The target was the H/ACA RNA-protein complex protein Gar1 from Methanosarcinales.

Target sequence: MKRLGTVLHVIHNGILIVRCEGRMKGTWLNSVVLSEELIRLGRVVDIFGPVSRPYCSIKPFKGSKPRIHKLKDRMVYIK

Starting nanobody, numbered sequentially along the chain: EVQLVESGGGLVQAGGSLRLSCVASGINVRLRGMAWYRQPPGNERDWVATIIDEFTRYADSVKGRFTVSRDNAKNTLYLQMNSLEPEDTATYYCWDQFSDIWGQGTLVTVSS

This is the structural model for those sequences.
Amino acid sequence: MKRLGTVLHVIHNGILIVRCEGRMKGTWLNSVVLSEELIRLGRVVDIFGPVSRPYCSIKPFKGSKPRIHKLKDRMVYIK
Amino acid sequence: EVQLVESGGGLVQAGGSLRLSCVASGINVRLRGMAWYRQPPGNERDWVATIIDEFTRYADSVKGRFTVSRDNAKNTLYLQMNSLEPEDTATYYCWDQFSDIWGQGTLVTVSS
């Protein structure tokens, strides 16, 4: 498991915004994102902002939506 | 169709042990991210443990006492519960995070 970054907030359409750790990597796109509990949250659908510390947009899986509002300030991971 | 059936719950004295089973059909437990949750009486369902691929993770309250595992030949998920405490009293559920299907639960009661 590899650290992706910390959840900043959820925007009104259900997308999680993550402040990623480290430099932008194209391999992050479409990766499955996991919670600290190793529960599948969704996939990276966009990477934006500074190359050195980018933001990732995570589109939640259908079953994950009730859980995502508890994730603010939590670390999320990729495999 | 995915079905998950928990068993192995019961009444146990504090300090005792139980092993819960979750028998799956319609999926292969080897290929899934699966978890145990528990719901104490009158409370919300709480996360207990996850197994996905070779990785496991535990809630702080059970770490070192509980072990999640799989038997792929029997298509079964296990939760080994040791050093049980009254606070572990709950209905325990297994969950397949890919299908979002829950079992019906098995009750564990730990007496002091």

All structures and outcomes described here were computed, and none was measured.

## Variant 1: T50S

T50S removed a methyl group from the binder's Thr50, a CDR2 residue that hydrogen-bonded to the backbone of target Glu37 and rested against target Leu38. Predicted affinity fell relative to the starting design, the initial incumbent. No reliable binding pose emerged. Since serine retains a hydroxyl, the methyl probably contributed packing or oriented the hydrogen bond.

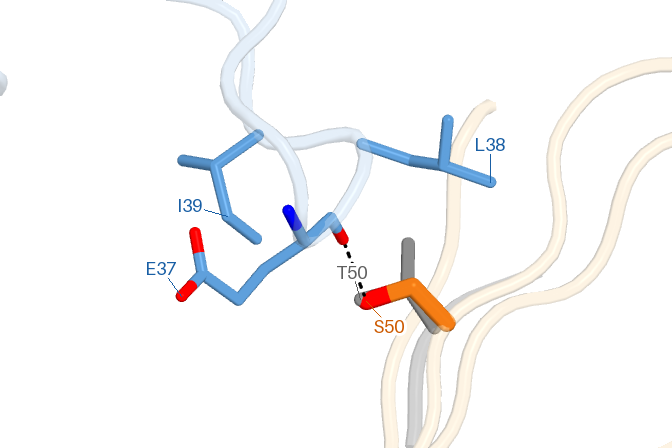
T50S beside target Glu37, Leu38 and Ile39, with the old side chain gray, the new one orange and target residues blue. Throughout, dashed lines are the polar contacts of just the one model drawn; the text goes by what most predictions agree on, which may be fewer bonds.

## Variant 2: D53H

In CDR2, D53H replaced an aspartate that formed a salt bridge with target Lys79. The modelled interface deteriorated sharply, and the binder could not be placed with confidence. Histidine, bulkier and mostly neutral, presumably could not stand in for the carboxylate.

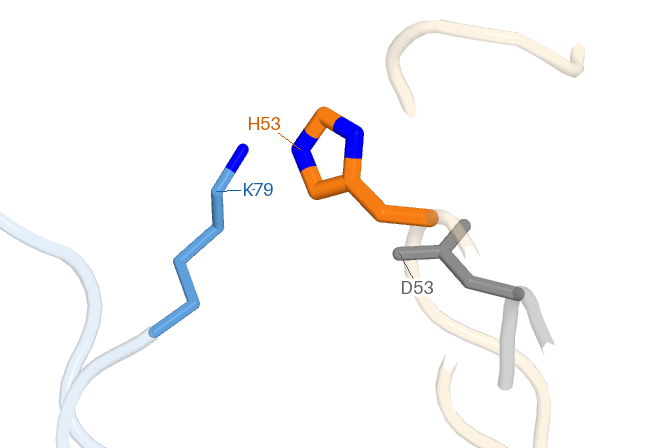
D53H beside target Lys79.

## Variant 3: D53G

D53G removed the same side chain from opposite target Lys79 altogether. This was computed to be strongly unfavorable and left the pose uncertain. That both larger and smaller residues fared badly suggested that the missing charge mattered more than size.

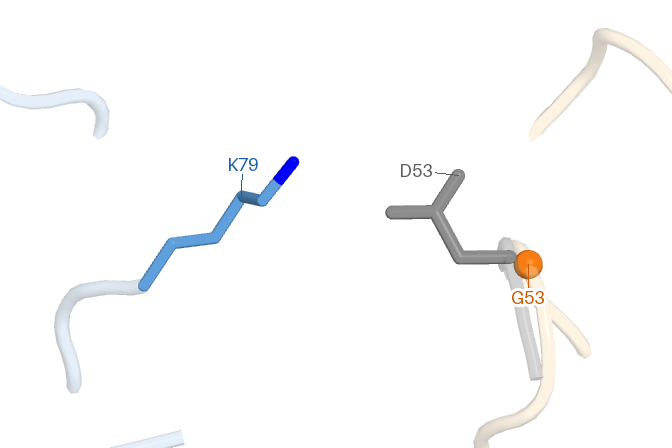
D53G beside target Lys79.

## Variant 4: F98L

F98L altered CDR3, where Phe98 lay against target Arg40. The variant was predicted to bind much more weakly, without a dependable pose. A flat aromatic ring may offer arginine a better surface than branched leucine does.

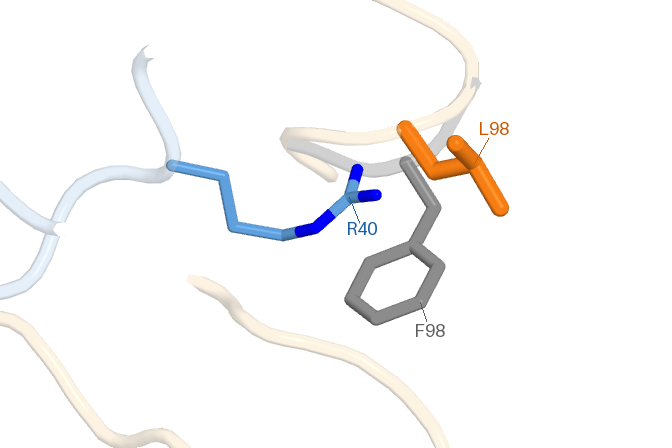
F98L with target Arg40.

## Variant 5: T50W

T50W introduced an indole where the binder's Thr50 met target Glu37 and Leu38. Predicted affinity fell steeply. No convincing complex was obtained, plausibly because tryptophan lacked the hydroxyl and was too large to sit near the target backbone.

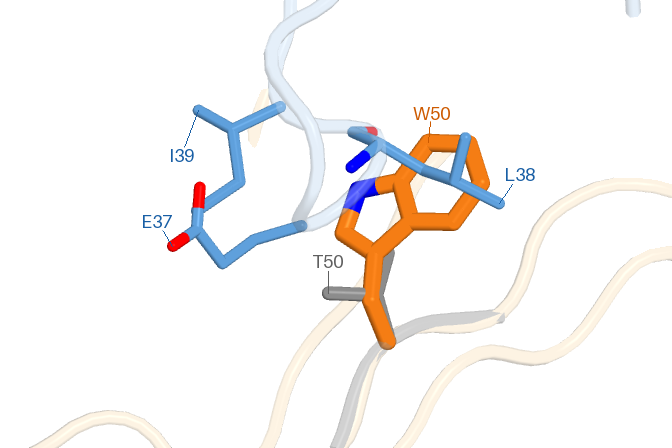
T50W superimposed on the incumbent's pose, with target Glu37, Leu38 and Ile39.

## Variant 6: Q97W

Gln97 in CDR3 hydrogen-bonded to the backbone of target Leu38 and Arg40 and packed against target Ile39 and Arg40. The change Q97W was far inferior by the score, and its binding mode was unresolved. Tryptophan probably could not reproduce the bonding of an amide, which both donates and accepts.

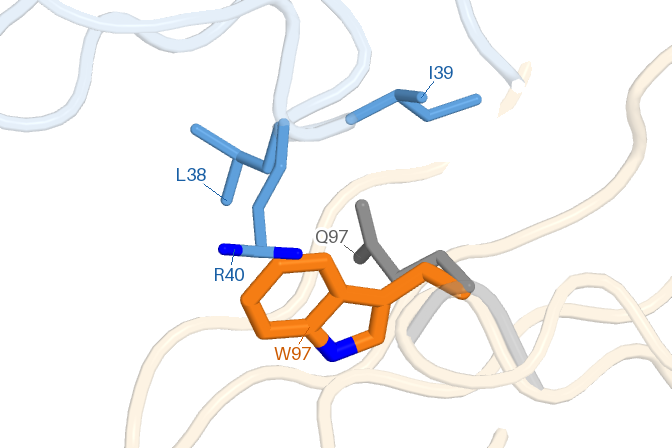
Q97W superimposed on the incumbent's pose, with target Leu38, Ile39 and Arg40.

## Variant 7: F55L

F55L substituted a smaller hydrophobe for CDR2 Phe55, which contacted target Met1. The modelled interface deteriorated. With no trustworthy pose, the contacts offered no explanation.

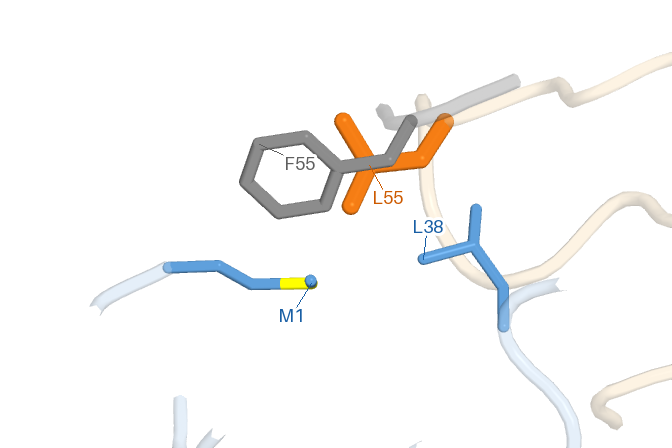
F55L near target Met1 and Leu38.

## Variant 8: W95H

W95H shrank the CDR3 residue that leaned on target Ile39 and Arg67. The change was computed to be highly unfavorable, and the binder's placement became uncertain. The smaller, more polar imidazole likely could not cover both neighbors.

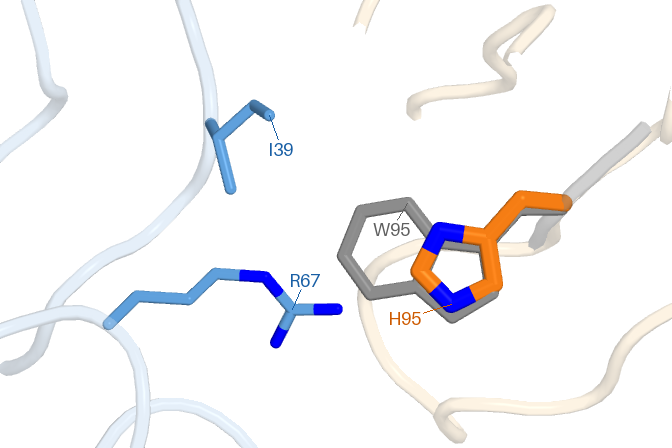
W95H overlaid on the incumbent's pose, with target Ile39 and Arg67.

## Variant 9: I52L

I52L moved the branch point of CDR2 Ile52, which packed against target Leu38. Predicted affinity rose, and the variant became the incumbent. Leu52 kept that contact and also reached target Leu34, suggesting that branching farther from the backbone fitted this hydrophobic patch better.

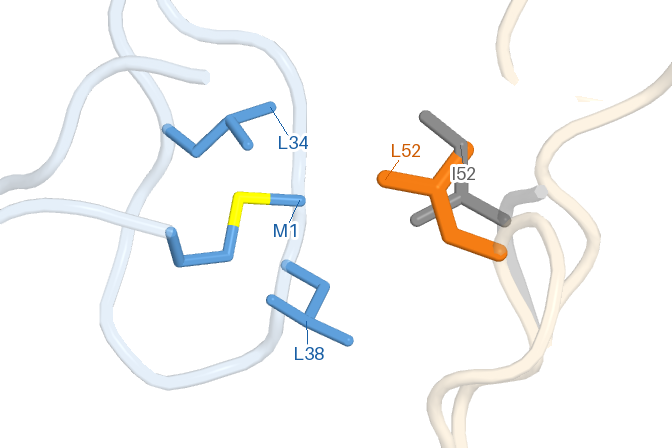
I52L with target Met1, Leu34 and Leu38.

## Variant 10: F55D

On the Leu52 background, F55D exchanged the binder's ring against target Met1 for a carboxylate. The modelled interface improved, and the change was carried forward. Asp55 gave up Met1 and only grazed target Leu38. No new interaction explained the gain, although a polar residue may better suit a position so loosely engaged with the target.

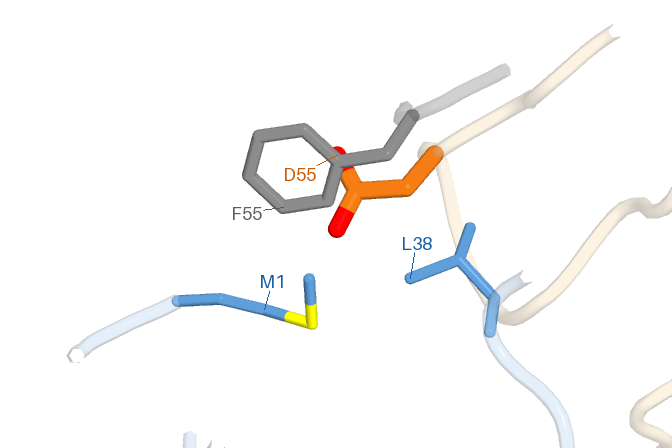
F55D near target Met1 and Leu38.

## Variant 11: F98L

F98L again removed the ring facing target Arg40, now in a binder carrying Leu52 and Asp55. The result was inferior to the incumbent by the score. Leu98 scarcely reached Arg40, and new packing between binder Thr50 and target Ile39 apparently did not compensate.

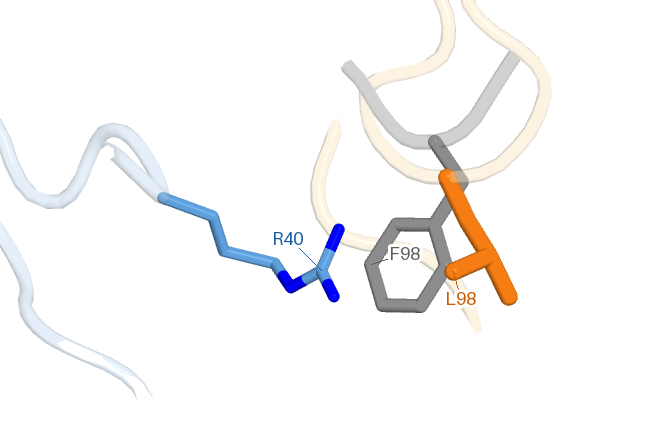
F98L beside target Arg40.

## Variant 12: R57K

R57K conserved the charge of CDR2 Arg57, which in the incumbent lay against target Glu37 and Leu38. Predicted affinity was essentially unchanged, and arginine was retained. Lys57 contacted only Leu38, implying that packing against Glu37 added little here.

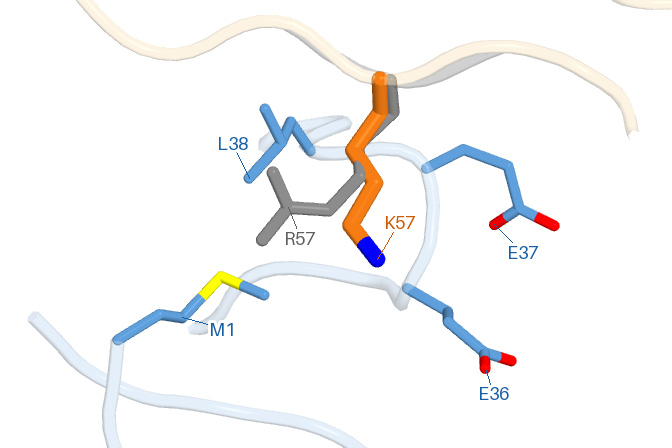
R57K with target Met1, Glu36, Glu37 and Leu38.

## Variant 13: D55Q

D55Q placed a neutral amide where the binder's Asp55 brushed target Leu38. The variant was about level by the score and was not adopted. Gln55 remained just as peripheral, while binder Trp95 gained contact with target Gly63. Polarity, rather than negative charge, therefore seemed to count at position 55.

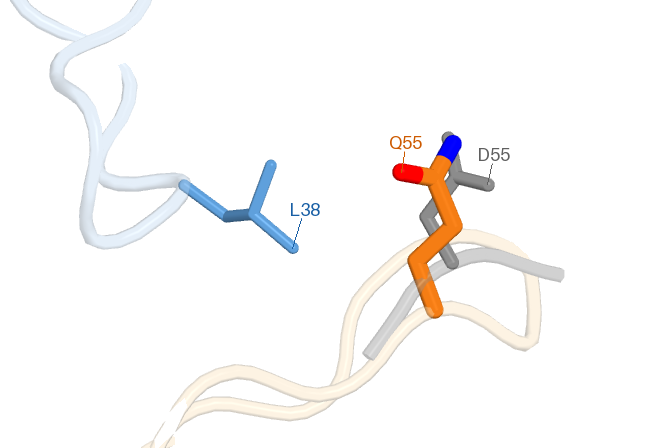
D55Q near target Leu38.

## Variant 14: T50F

T50F put a phenyl ring in place of the binder threonine that engaged target Leu38 and the Glu37 backbone. The modelled interface deteriorated severely, with no credible pose. As with tryptophan, added bulk and a lost hydroxyl were the likely causes.

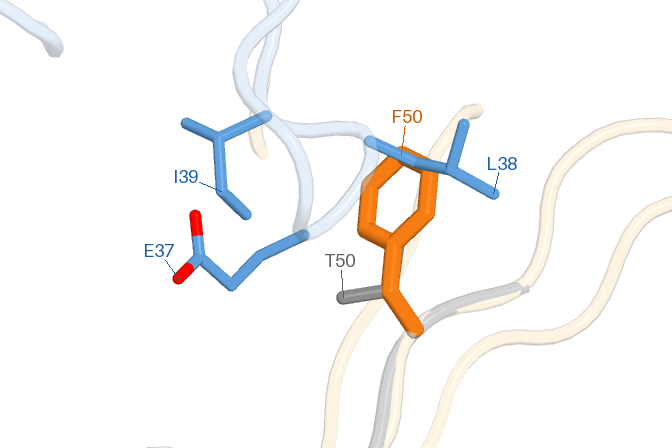
T50F overlaid on the incumbent's pose, with target Glu37, Leu38 and Ile39.

## Variant 15: S99N

S99N changed a CDR3 serine that had no persistent target contact. The variant was predicted to bind more tightly and became the incumbent. Asn99 made no lasting contact either, but binder Trp95 gained packing against target Gly63, while binder Gln97 lost its packing against target Ile39. An indirect effect on loop shape was plausible, though the Gly63 contact had also appeared with D55Q without benefit.

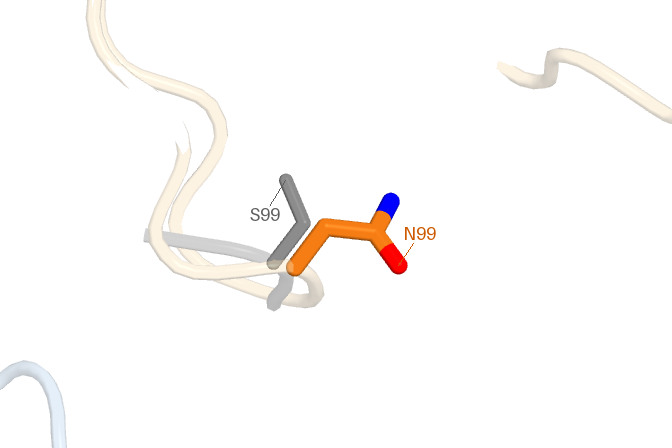
S99N, with no target residue near enough to be drawn.

## Variant 16: D55F

D55F restored phenylalanine where the binder's Asp55 now lightly touched target Leu38 and Lys79. Predicted affinity fell markedly. Phe55 regained target Met1, but the salt bridge from framework Glu44 to target Lys70 disappeared, as did packing between binder Asp100 and target Gly63. Accommodating the ring may have shifted the binder at the expense of these other contacts.

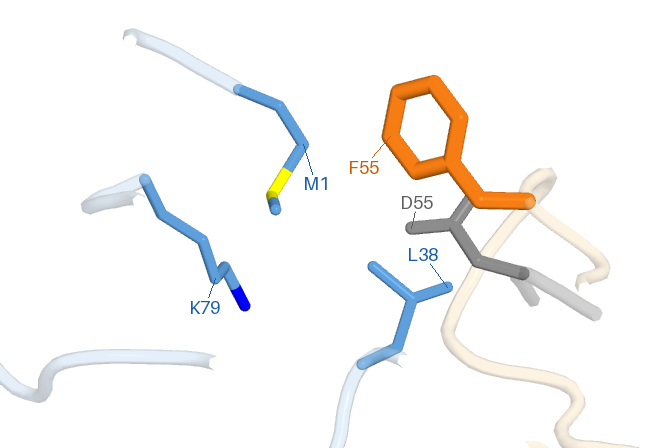
D55F with target Met1, Leu38 and Lys79.

## Variant 17: D55P

D55P replaced the same aspartate, at the fringe of target Leu38 and Lys79, with proline. It was computed to be very unfavorable and yielded no reliable pose. Proline restricts the backbone and lacks an amide hydrogen, so it may have distorted CDR2.

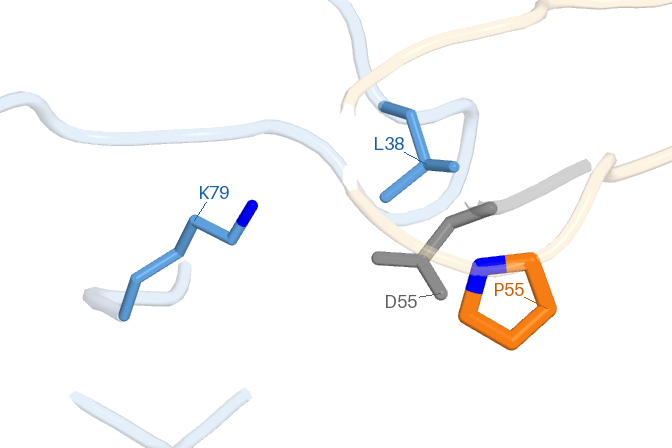
D55P superimposed on the incumbent's pose, with target Leu38 and Lys79.

## Variant 18: F98D

F98D introduced a negative charge where the binder's Phe98 rested on target Arg40. The variant was predicted to bind far more weakly. Asp98 did form a salt bridge with Arg40, but framework Tyr37 lost its hydrogen bond to target Arg67. Together with the leucine results, this suggested that aromatic packing was worth more here than an ion pair, which carries a desolvation cost.

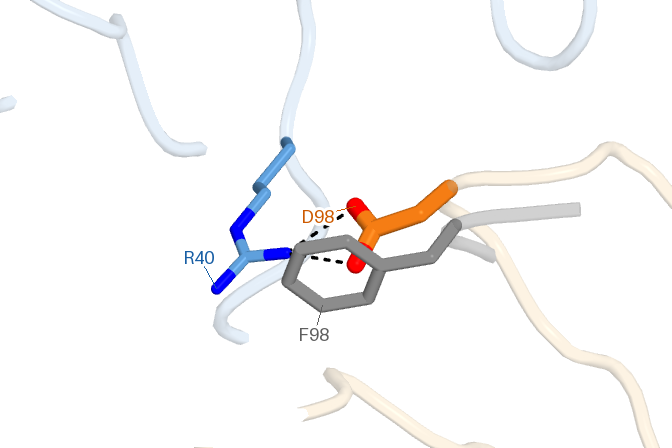
F98D beside target Arg40.

## Variant 19: T56L

T56L enlarged CDR2 Thr56, which made only glancing contact with target Leu38. Predicted affinity held roughly steady, and the incumbent stood. Leu56 also just skimmed Leu38, so its extra hydrophobic surface apparently went unused.

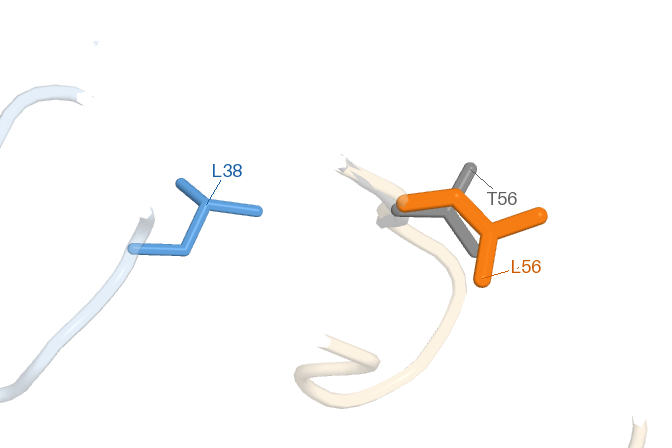
T56L near target Leu38.

## The resulting design

The best design combined I52L, F55D and S99N. It was far superior to the starting nanobody by the score, although its interface was predicted with only moderate confidence.

Final sequence: EVQLVESGGGLVQAGGSLRLSCVASGINVRLRGMAWYRQPPGNERDWVATILDEDTRYADSVKGRFTVSRDNAKNTLYLQMNSLEPEDTATYYCWDQFNDIWGQGTLVTVSS

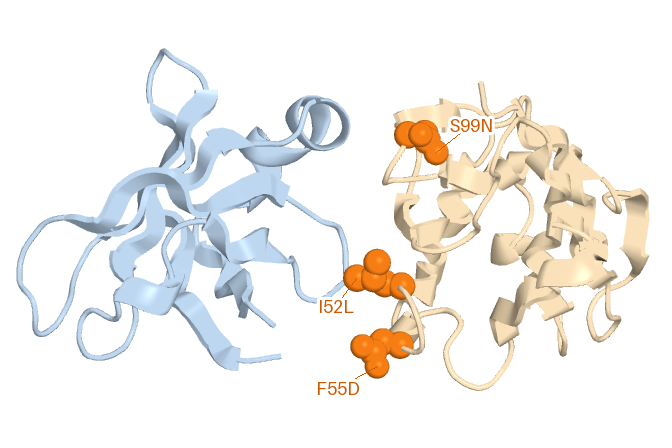
The final complex, with the target pale blue, the binder pale orange and the side chains changed by I52L, F55D and S99N as orange spheres.

## What the predictions favored

The modelled interface centered on the target loop from Glu37 to Arg40. Binder Thr50 and Gln97 hydrogen-bonded to its backbone, and the predictions favored these polar residues over aromatics, with even serine inadequate at position 50. They also favored leucine at binder position 52 against target Leu34 and Leu38, a carboxylate at 53 opposite target Lys79, tryptophan at 95 across target Ile39, Gly63 and Arg67, and an aromatic ring at 98 against target Arg40. Framework Tyr37, Glu44 and Trp47 contacted target Arg67, Lys70 and Glu37, respectively, but were never varied.

At the binder's periphery, the predictions preferred aspartate or glutamine at 55 and asparagine at 99, and tolerated leucine at 56 and lysine at 57. They argued against hydrophobic residues or proline at 55, against shrinking the CDR3 aromatics at 95 and 98, and against trading the ring at 98 for a salt bridge.